Q: The target is bacterial L-2,4-diaminobutyric acid acetyltransferase.

Target sequence: MFRHPSIQDAPKIWRLVKESGILDLNSTYCYLILCKHFADTCLIADDNNELLAFVTGYRLPASQNSLFIWQIAVAEQARGRGLALSALKELLRRNAHHNVSFLETTVSPSNTASRALFMSLARDLNTELVEMPGFDESLFPTGNHESEPFIRLGPFDVKNLR

Starting minibinder: SDEFNRQMLKLAREALERARAGSGVSRAELRSMLDILEDVGRKDGMTPEKRKVAEEIREVLNQ

Modelled complex:
């Protein structure tokens, strides 16, 4: 079910992002780079070559015990199974050997579902969720993008996941 | 746990209120919130308050 992506997965991830209607669509090239060079901090749920869910992210270069989550989505046909939360937990387990003890992401104010997801993860990690100012609206040149507040979970021990 | 449930309900109600006001919550975002709320209910039990909000979200999604 869960595996790290390869470059062949990038077009499928791109399509899922496009179909979501709520995530910023990056170039296919961006997803190729993530799948090639950041595979260990990305995860996909795959069933018979059907992409059910994905997580993209990377460890912060200046704080390697922190995992940054860039995008996460679940395919329509796979909804209602808790795959987003399961994928996040699995990604953290697979990166335990890097002593990851913090998770960071951004969640726009209108995306209450993502905020709820990371609250659920924080509870399962038995840790706090802290929201901080992040990327202000003015940093988005088109002028029609919400701010992206930072959310940080931690410190946690992955062994406490249940 | 009490705090977790209170905050979860607050988020679900915010999503519902935005959807009813027509203020930019996509159906996909509302559907995602419902999925989270139902997953929490499967793990913790569905309180009357969570059930009511989930039902209201479903009603909006069925319109």
């Amino acid at each position: 079910m869960f595996r790290h992506p390869s470059i062949q997965d990038a077009p499928k991830i791109w399509r899922l992002v496009k179909e979501s209607g709520i995530l910023d669509l990056n170039s296919t090239y961006c997803y190729l780079i993530l799948c090639k060079h950041f595979a260990d901090t990305c995860l996909i749920a795959d069933d018979n070559n059907e992409l059910l869910a994905f997580v993209t992210g990377y460890r912060l270069p200046a704080s390697q015990n922190s995992l940054f989550i860039w995008q996460i989505a679940v395919a329509e046909q796979a909804r209602g199974r808790g795959l987003a939360l399961s994928a996040l937990k699995e990604l953290l387990r697979r990166n335990a050997h890097h002593n990851v003890s913090f998770l960071e992401t951004t969640v726009s104010p209108s995306n209450t579902a993502s905020r709820a997801l990371f609250m659920s993860l924080a509870r399962d990690l038995n840790t706090e969720l802290v929201e901080m100012p992040g990327f202000d609206e003015s940093l988005f040149p088109t002028g029609n993008h919400e701010s992206e507040p930072f959310i940080r979970l931690g410190p946690f021990d992955v062994k406490n996941l249940r | 746990s009490d705090e977790f449930n209170r905050q979860m309900l607050k988020l679900a109600r915010e999503a519902l209120e935005r959807a009813r006001a027509g203020s930019g919550v996509s159906r996909a975002e509302l559907r995602s919130m419902l999925d989270i709320l139902e997953d929490v209910g499967r793990k913790d039990g569905m309180t009357p308050e969570k059930r009511k909000v989930a039902e209201e979200i479903r009603e909006v999604l069925n319109q």

A: Every structure and binding effect here is a computed prediction, not a measurement.

Q: In the first round, how do F4Y and Q7F together affect the binder's affinity?

A: Predicted affinity decreases sharply. Originally, F4 on the binder's first helix rests against target M119, S120 and R123, and binder Q7 also meets that methionine. The swaps add a hydroxyl and a bulky ring, which might crowd this patch, but the variant cannot be placed reliably, so the cause is uncertain. Neither is kept.

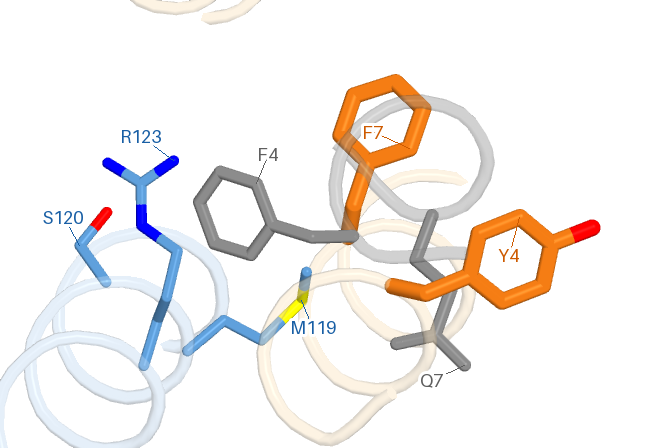
F4Y and Q7F laid onto the earlier pose near target M119, S120 and R123, with old side chains gray, new ones orange and target residues blue. Throughout, dashed lines are the polar contacts of just the one model drawn; the description keeps to bonds found in a majority of the models.

Q: Is S32Q, on the second helix, an upgrade?

A: No, a predicted downgrade, so serine stays. Binder S32 hydrogen-bonds to target R79. The longer glutamine lies against target A113 instead, and the salt bridge from binder D35 to target R79 also disappears. The new contact probably fails to repay those polar links.

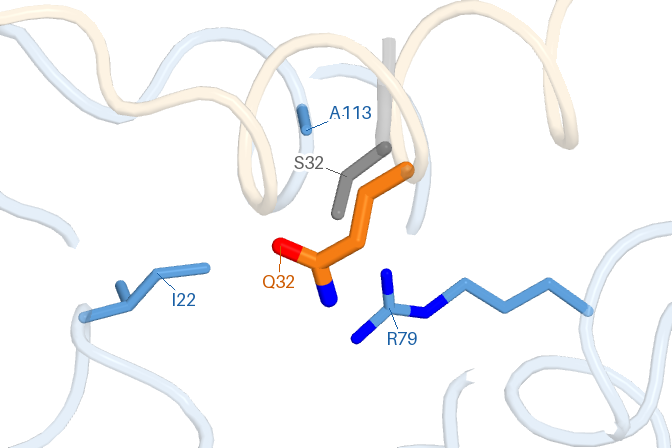
S32Q with target I22, R79 and A113.

Q: Does V40H reduce affinity for the target?

A: Yes, modelled affinity decreases, and the swap is dropped. Binder V40, on the second helix, only grazes target S120, whereas histidine hydrogen-bonds to it. Binder E29 also gains hydrogen bonds to target T112. However, binder S32 and D35 lose their links to target R79, which may outweigh those gains.

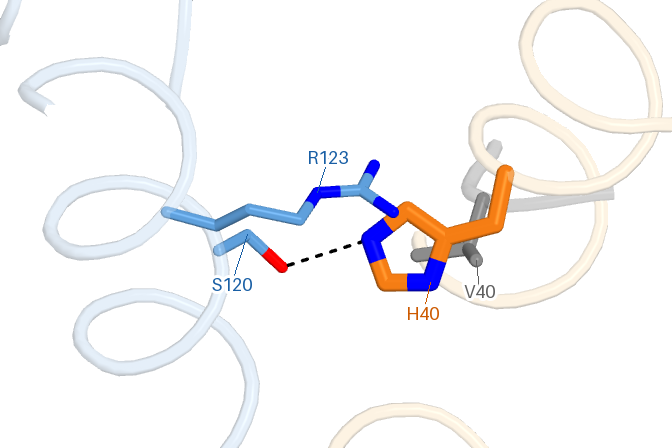
V40H with target S120 and R123.

Q: If the M8I variant were made, would it lose grip?

A: No, its grip is predicted to tighten, making it the best design so far. At this first-helix position, both side chains sit against target A116 and M119, so the contacts don't explain the gain. Isoleucine is branched and less flexible, and may cover the same nonpolar patch while giving up less freedom of movement.

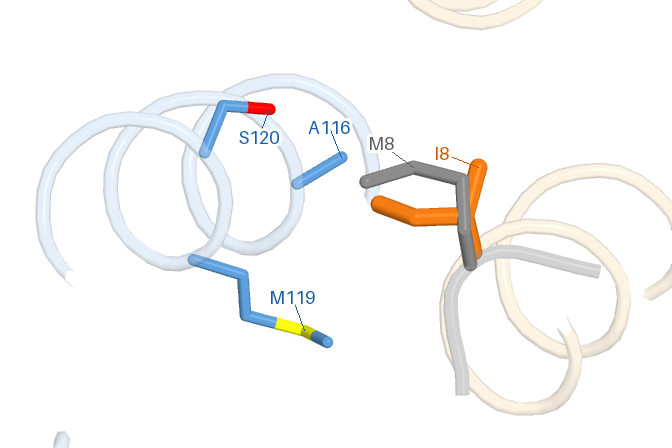
M8I with target A116, M119 and S120.

Q: Is this binder improved by A15L with R31Y?

A: It appears so in the predictions, and both carry forward. On the first helix, leucine reaches target T112, which alanine hardly met. On the second, tyrosine lies against target R79, where arginine only skimmed target E76 and R79. A ring plausibly suits that arginine better than another positive charge.

Binder R18 and M33 also gain contacts with target T112, and binder D35 hydrogen-bonds to the backbone of target G82. Binder E29, S32 and M33 lose links to target I22, R79 and A113, respectively. Neither swap can be credited alone.

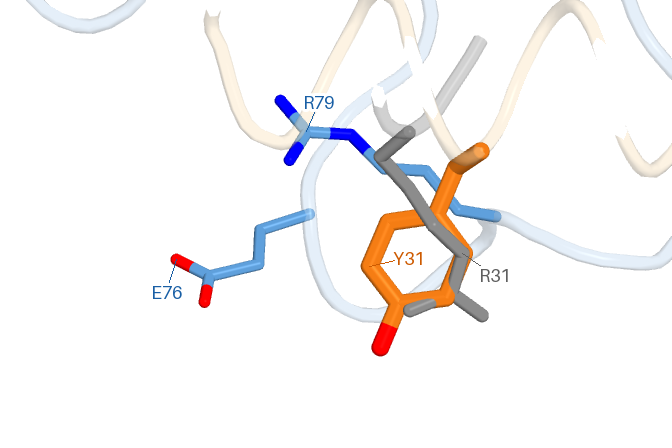
R31Y with target E76 and R79.

Q: Tell me plainly whether I36V helps or harms binding.

A: Neither, really, by prediction, so isoleucine stays. Valine is a carbon shorter but still reaches target A116 and L117 from the second helix. Binder L15 slips off target T112 without an evident cost.

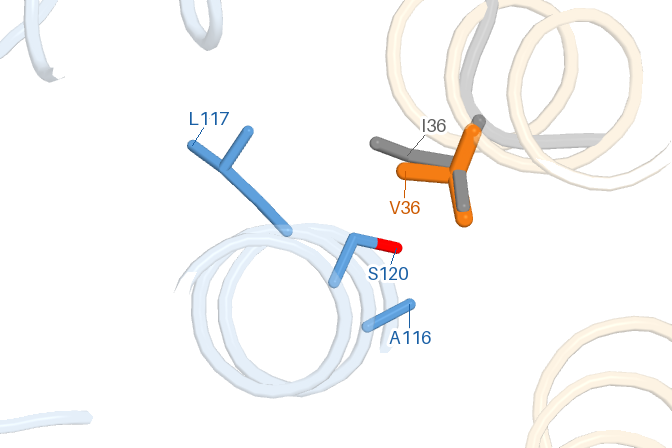
I36V with target A116, L117 and S120.

Q: Evaluate the effect of L11R with E29N on affinity.

A: Computed affinity falls steeply, with no dependable bound arrangement, and both are discarded. Binder L11 normally nestles among target T112, R115, A116 and M119, while binder E29 hydrogen-bonds to the backbone of target T112 and A113. Arginine may be unwelcome in a snug site beside another arginine, and the shorter asparagine may miss the backbone. Either could be responsible.

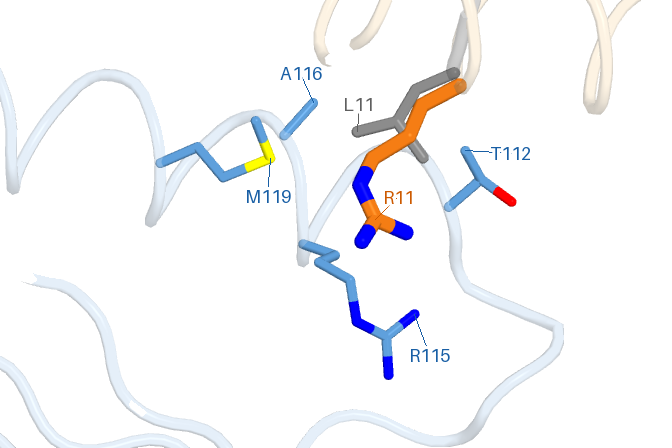
L11R with target T112, R115, A116 and M119.

Q: Is Q7M with D44S an upgrade?

A: No, a large predicted downgrade, and neither is kept. Methionine touches target M119 just as glutamine does. On the second helix, serine replaces aspartate's salt bridge to target R123 with a hydrogen bond, and binder D35 loses its bond to the backbone of target G82. Losing the charge pair is a plausible cause, though this round doesn't isolate it.

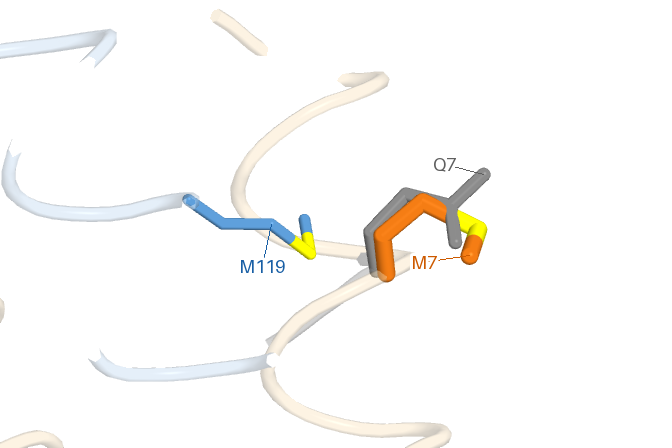
Q7M with target M119.

Q: Do E29Q and V53A reduce affinity?

A: No, predicted affinity seems steady, and the best design so far stands. Glutamine gives up glutamate's backbone hydrogen bonds at target T112 and A113 and leans on target I22. Binder M33 gains target A113, while binder L15 and R18 lose links to target T112, so the changes may cancel. Position 53, on the binder's third helix, has no lasting target contact with either side chain.

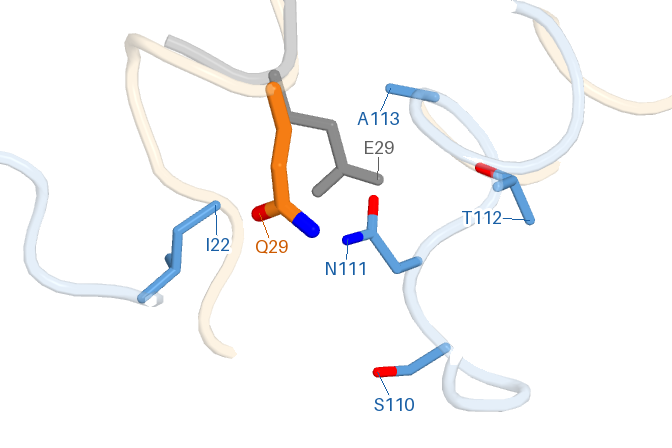
E29Q with target I22, T112 and A113.

Q: Would a variant with R18N and Y31Q lose grip?

A: Yes, its modelled grip loosens greatly, so both are dropped. From the first helix, binder R18 hydrogen-bonds to target T112 and the backbone of target S110; asparagine seems too short to hold either. Glutamine at binder position 31 still meets target R79 and adds G80, but binder D35 parts from target G82. The blame could be shared.

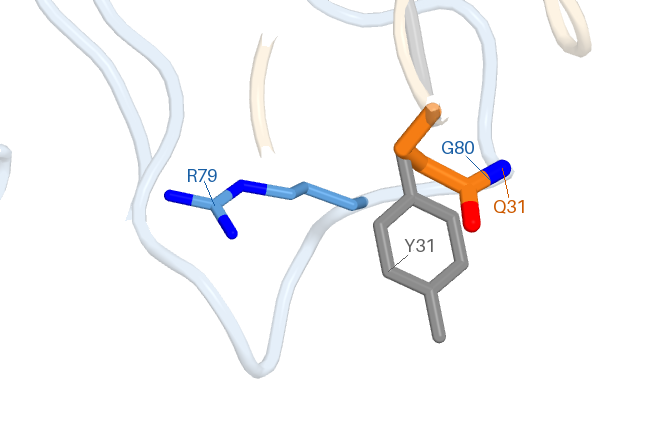
Y31Q with target R79 and G80.

Q: Is the binder improved by R18Y with D39W?

A: It appears not; predicted binding worsens greatly, and neither stays. Tyrosine touches target S110 but lacks arginine's hydrogen bonds. On the second helix, tryptophan removes a negative charge near target D124 and reaches target L85. Although some other contacts form, binder I8, L15 and D35 lose their packing with target M119, T112 and G82, respectively, suggesting that the rings disturb the wider fit.

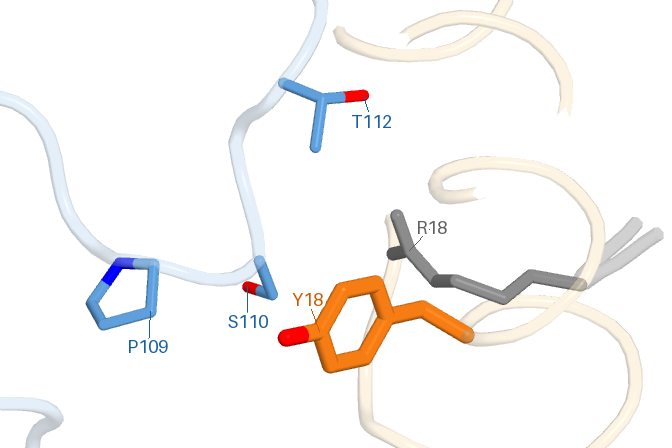
R18Y with target P109, S110 and T112.

Q: Plainly, does E29Q with S32Q help or harm?

A: It helps in the predictions, giving a new best design so far. Binder Q29 trades glutamate's backbone bonds for a hydrogen bond to target N111 while staying against target A113. Binder Q32 covers target A113 and L117, where serine only brushed the alanine. Binder S26 gains target I22, though binder L15 and R18 lose links to target T112.

S32Q alone hurt the starting design, and E29Q with V53A changed little. The glutamines may cooperate, or serine may be cheaper to replace now that its bond to target R79 is already gone.

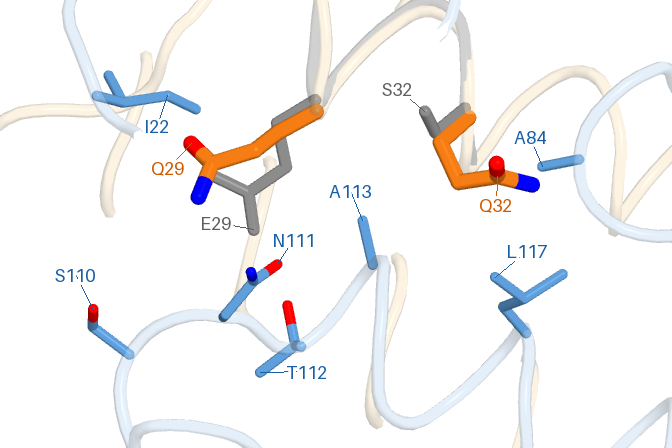
E29Q and S32Q with target N111, T112, A113 and L117.

Q: What effect does D39K have on affinity?

A: Predicted affinity drops sharply, so aspartate stays. Binder D39 sits near the similarly negative target D124, which makes lysine look attractive, yet the variant has no trustworthy placement. Added positive charge might sit badly near binder K43 and target K89, but there are no new contacts to confirm that.

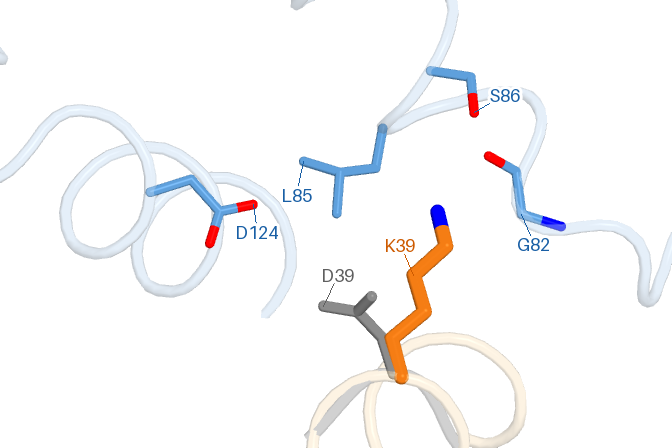
D39K laid onto the earlier pose near target G82, L85, S86 and D124.

Q: Is F4Y with Q32G an upgrade?

A: No, a major computed downgrade, and both are left behind. Tyrosine keeps phenylalanine's contacts with target M119, S120 and R123. Glycine loses target L117 and scarcely reaches A113, while binder S26 and Q29 come away from target I22 and A113. Glycine can also destabilize a helix, but F4Y has now appeared in two poor variants and cannot be cleared.

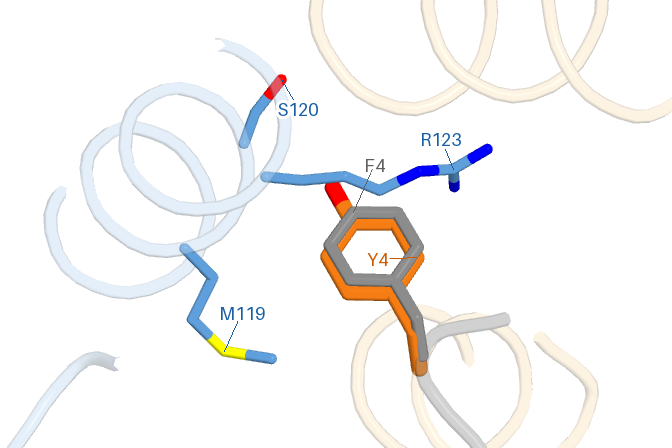
F4Y with target M119, S120 and R123.

Q: Do R27F and D39N reduce affinity?

A: Yes, modelled affinity seems to decrease greatly, and neither is kept. Binder position 27, on the second helix, only grazes target R79 either way. Asparagine removes the like-charge pairing with target D124 and hydrogen-bonds to target S120, while binder S26 loses target I22. These contacts don't explain so large a fall.

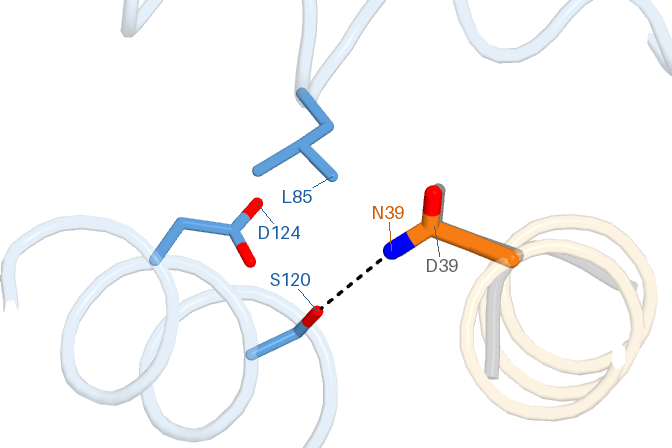
D39N with target L85, S120 and D124.

Q: If F4E and Q7L were made, would the binder lose grip?

A: Yes, its grip is expected to loosen greatly, so both are dropped. Glutamate forms a salt bridge with target R123 but abandons the ring's contacts with target M119 and S120. Leucine keeps glutamine's contact with that methionine, and binder I8 loses target A116. The new charge pair may be a poor trade for broad nonpolar coverage, though Q7L could contribute.

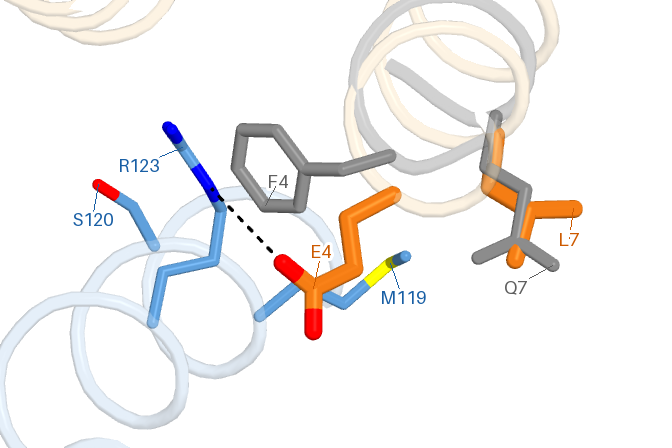
F4E and Q7L with target M119, S120 and R123.

Q: Is the binder improved by R18L with A28Y?

A: It appears not; predicted binding worsens, and neither carries forward. On the second helix, where alanine just skimmed target R79, tyrosine reaches target I22, A73 and V74 and hydrogen-bonds to the backbone of target I72. Leucine still touches target S110, but its side chain cannot hydrogen-bond. Binder S26, Q29 and Q32 also lose contacts, so the losses seem to outweigh the new patch.

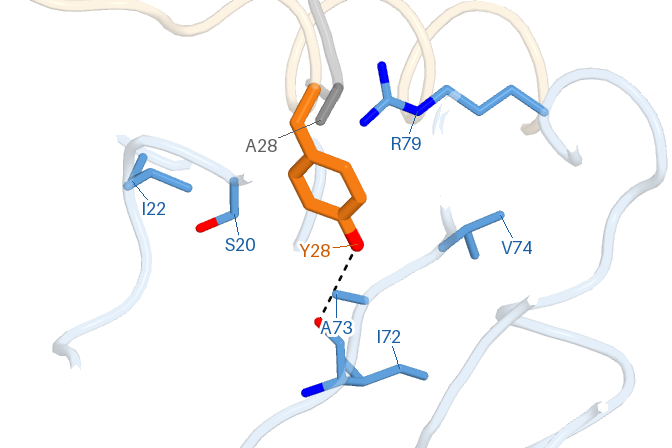
A28Y with target I22, I72, A73, V74 and R79.

Q: Tell me plainly whether S1D with R18L helps or harms.

A: It harms predicted binding, so neither stays. At the binder's tip, aspartate turns a glancing contact with target R123 into a salt bridge. Leucine loses the backbone bond to target S110 and hardly reaches it, while binder S26 and Q29 lose packing. Every variant replacing binder R18 fares worse, suggesting its hydrogen bonding matters, although each carries another swap too.

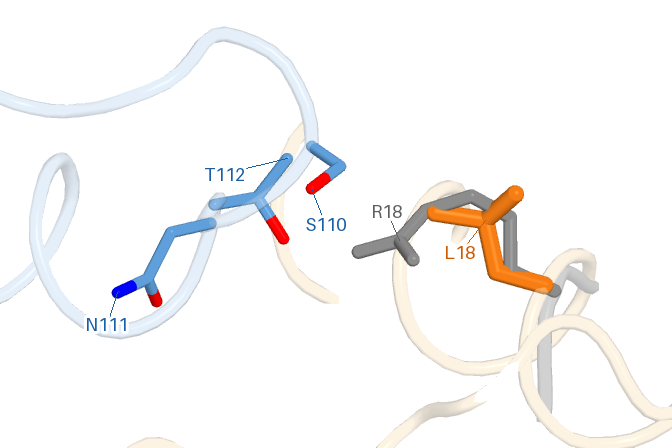
R18L with target S110, N111 and T112.

Q: Evaluate the effect of D2E on affinity.

A: There is no discernible predicted effect, and aspartate stays. The swap lengthens a side chain at the start of the first helix while keeping its charge, and neither version holds a contact with the target.

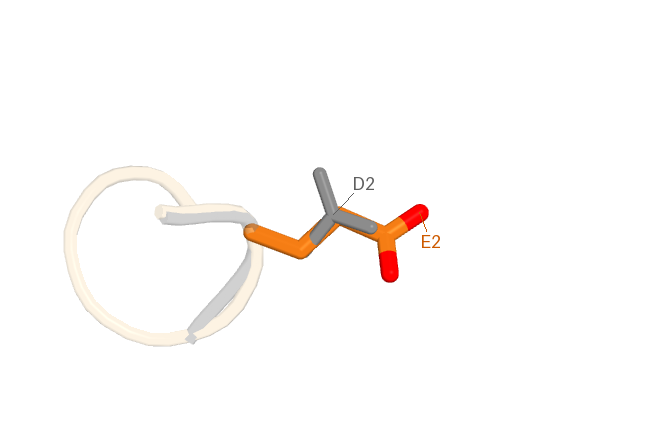
D2E, with no target residue near enough to draw.

Q: Which design comes out best overall?

A: The one carrying M8I, A15L, E29Q, R31Y and S32Q. It is predicted to bind far better than the start, with a confidently modelled interface.

Final sequence: SDEFNRQILKLARELLERARAGSGVSRAQLYQMLDILEDVGRKDGMTPEKRKVAEEIREVLNQ

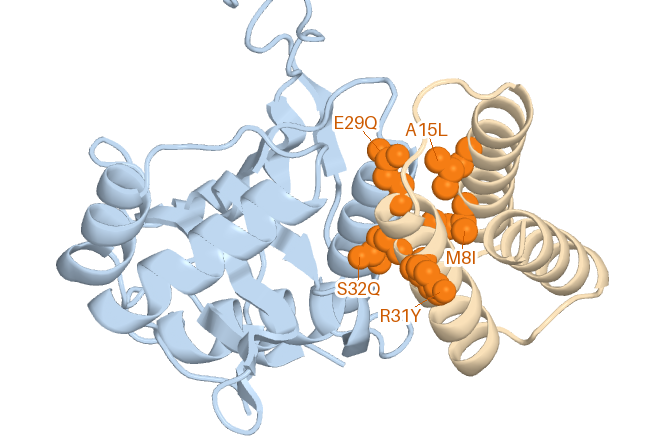
The whole final complex, with the target pale blue, the binder pale orange and side chains that differ from the start as orange spheres.

Q: What does this target want from a binder?

A: The predictions favor nonpolar coverage of the target helix around A116, L117 and M119. The binder supplies it with phenylalanine at 4, isoleucine at 8, leucine at 11, methionine at 33 and isoleucine or valine at 36. Leucine at 15 with tyrosine at 31 is favored as a pair, as are glutamines at 29 and 32 in that background.

Around this core, the favored design has polar anchors: binder R18 to the backbone of target S110, binder Q29 to target N111, binder D35 to the backbone of target G82, and binder D44 to target R123. Aspartate at binder 39 is worth keeping despite its like-charged neighbor, and lysine there is strongly disfavored.

The predictions also discourage histidine at binder 40. Less certainly, because the swaps come in pairs, they argue against charge at 4 or 11, glycine at 32, and replacing R18 or D44. A new hydrogen bond or salt bridge is no assurance of better predicted binding when established contacts are lost along the way.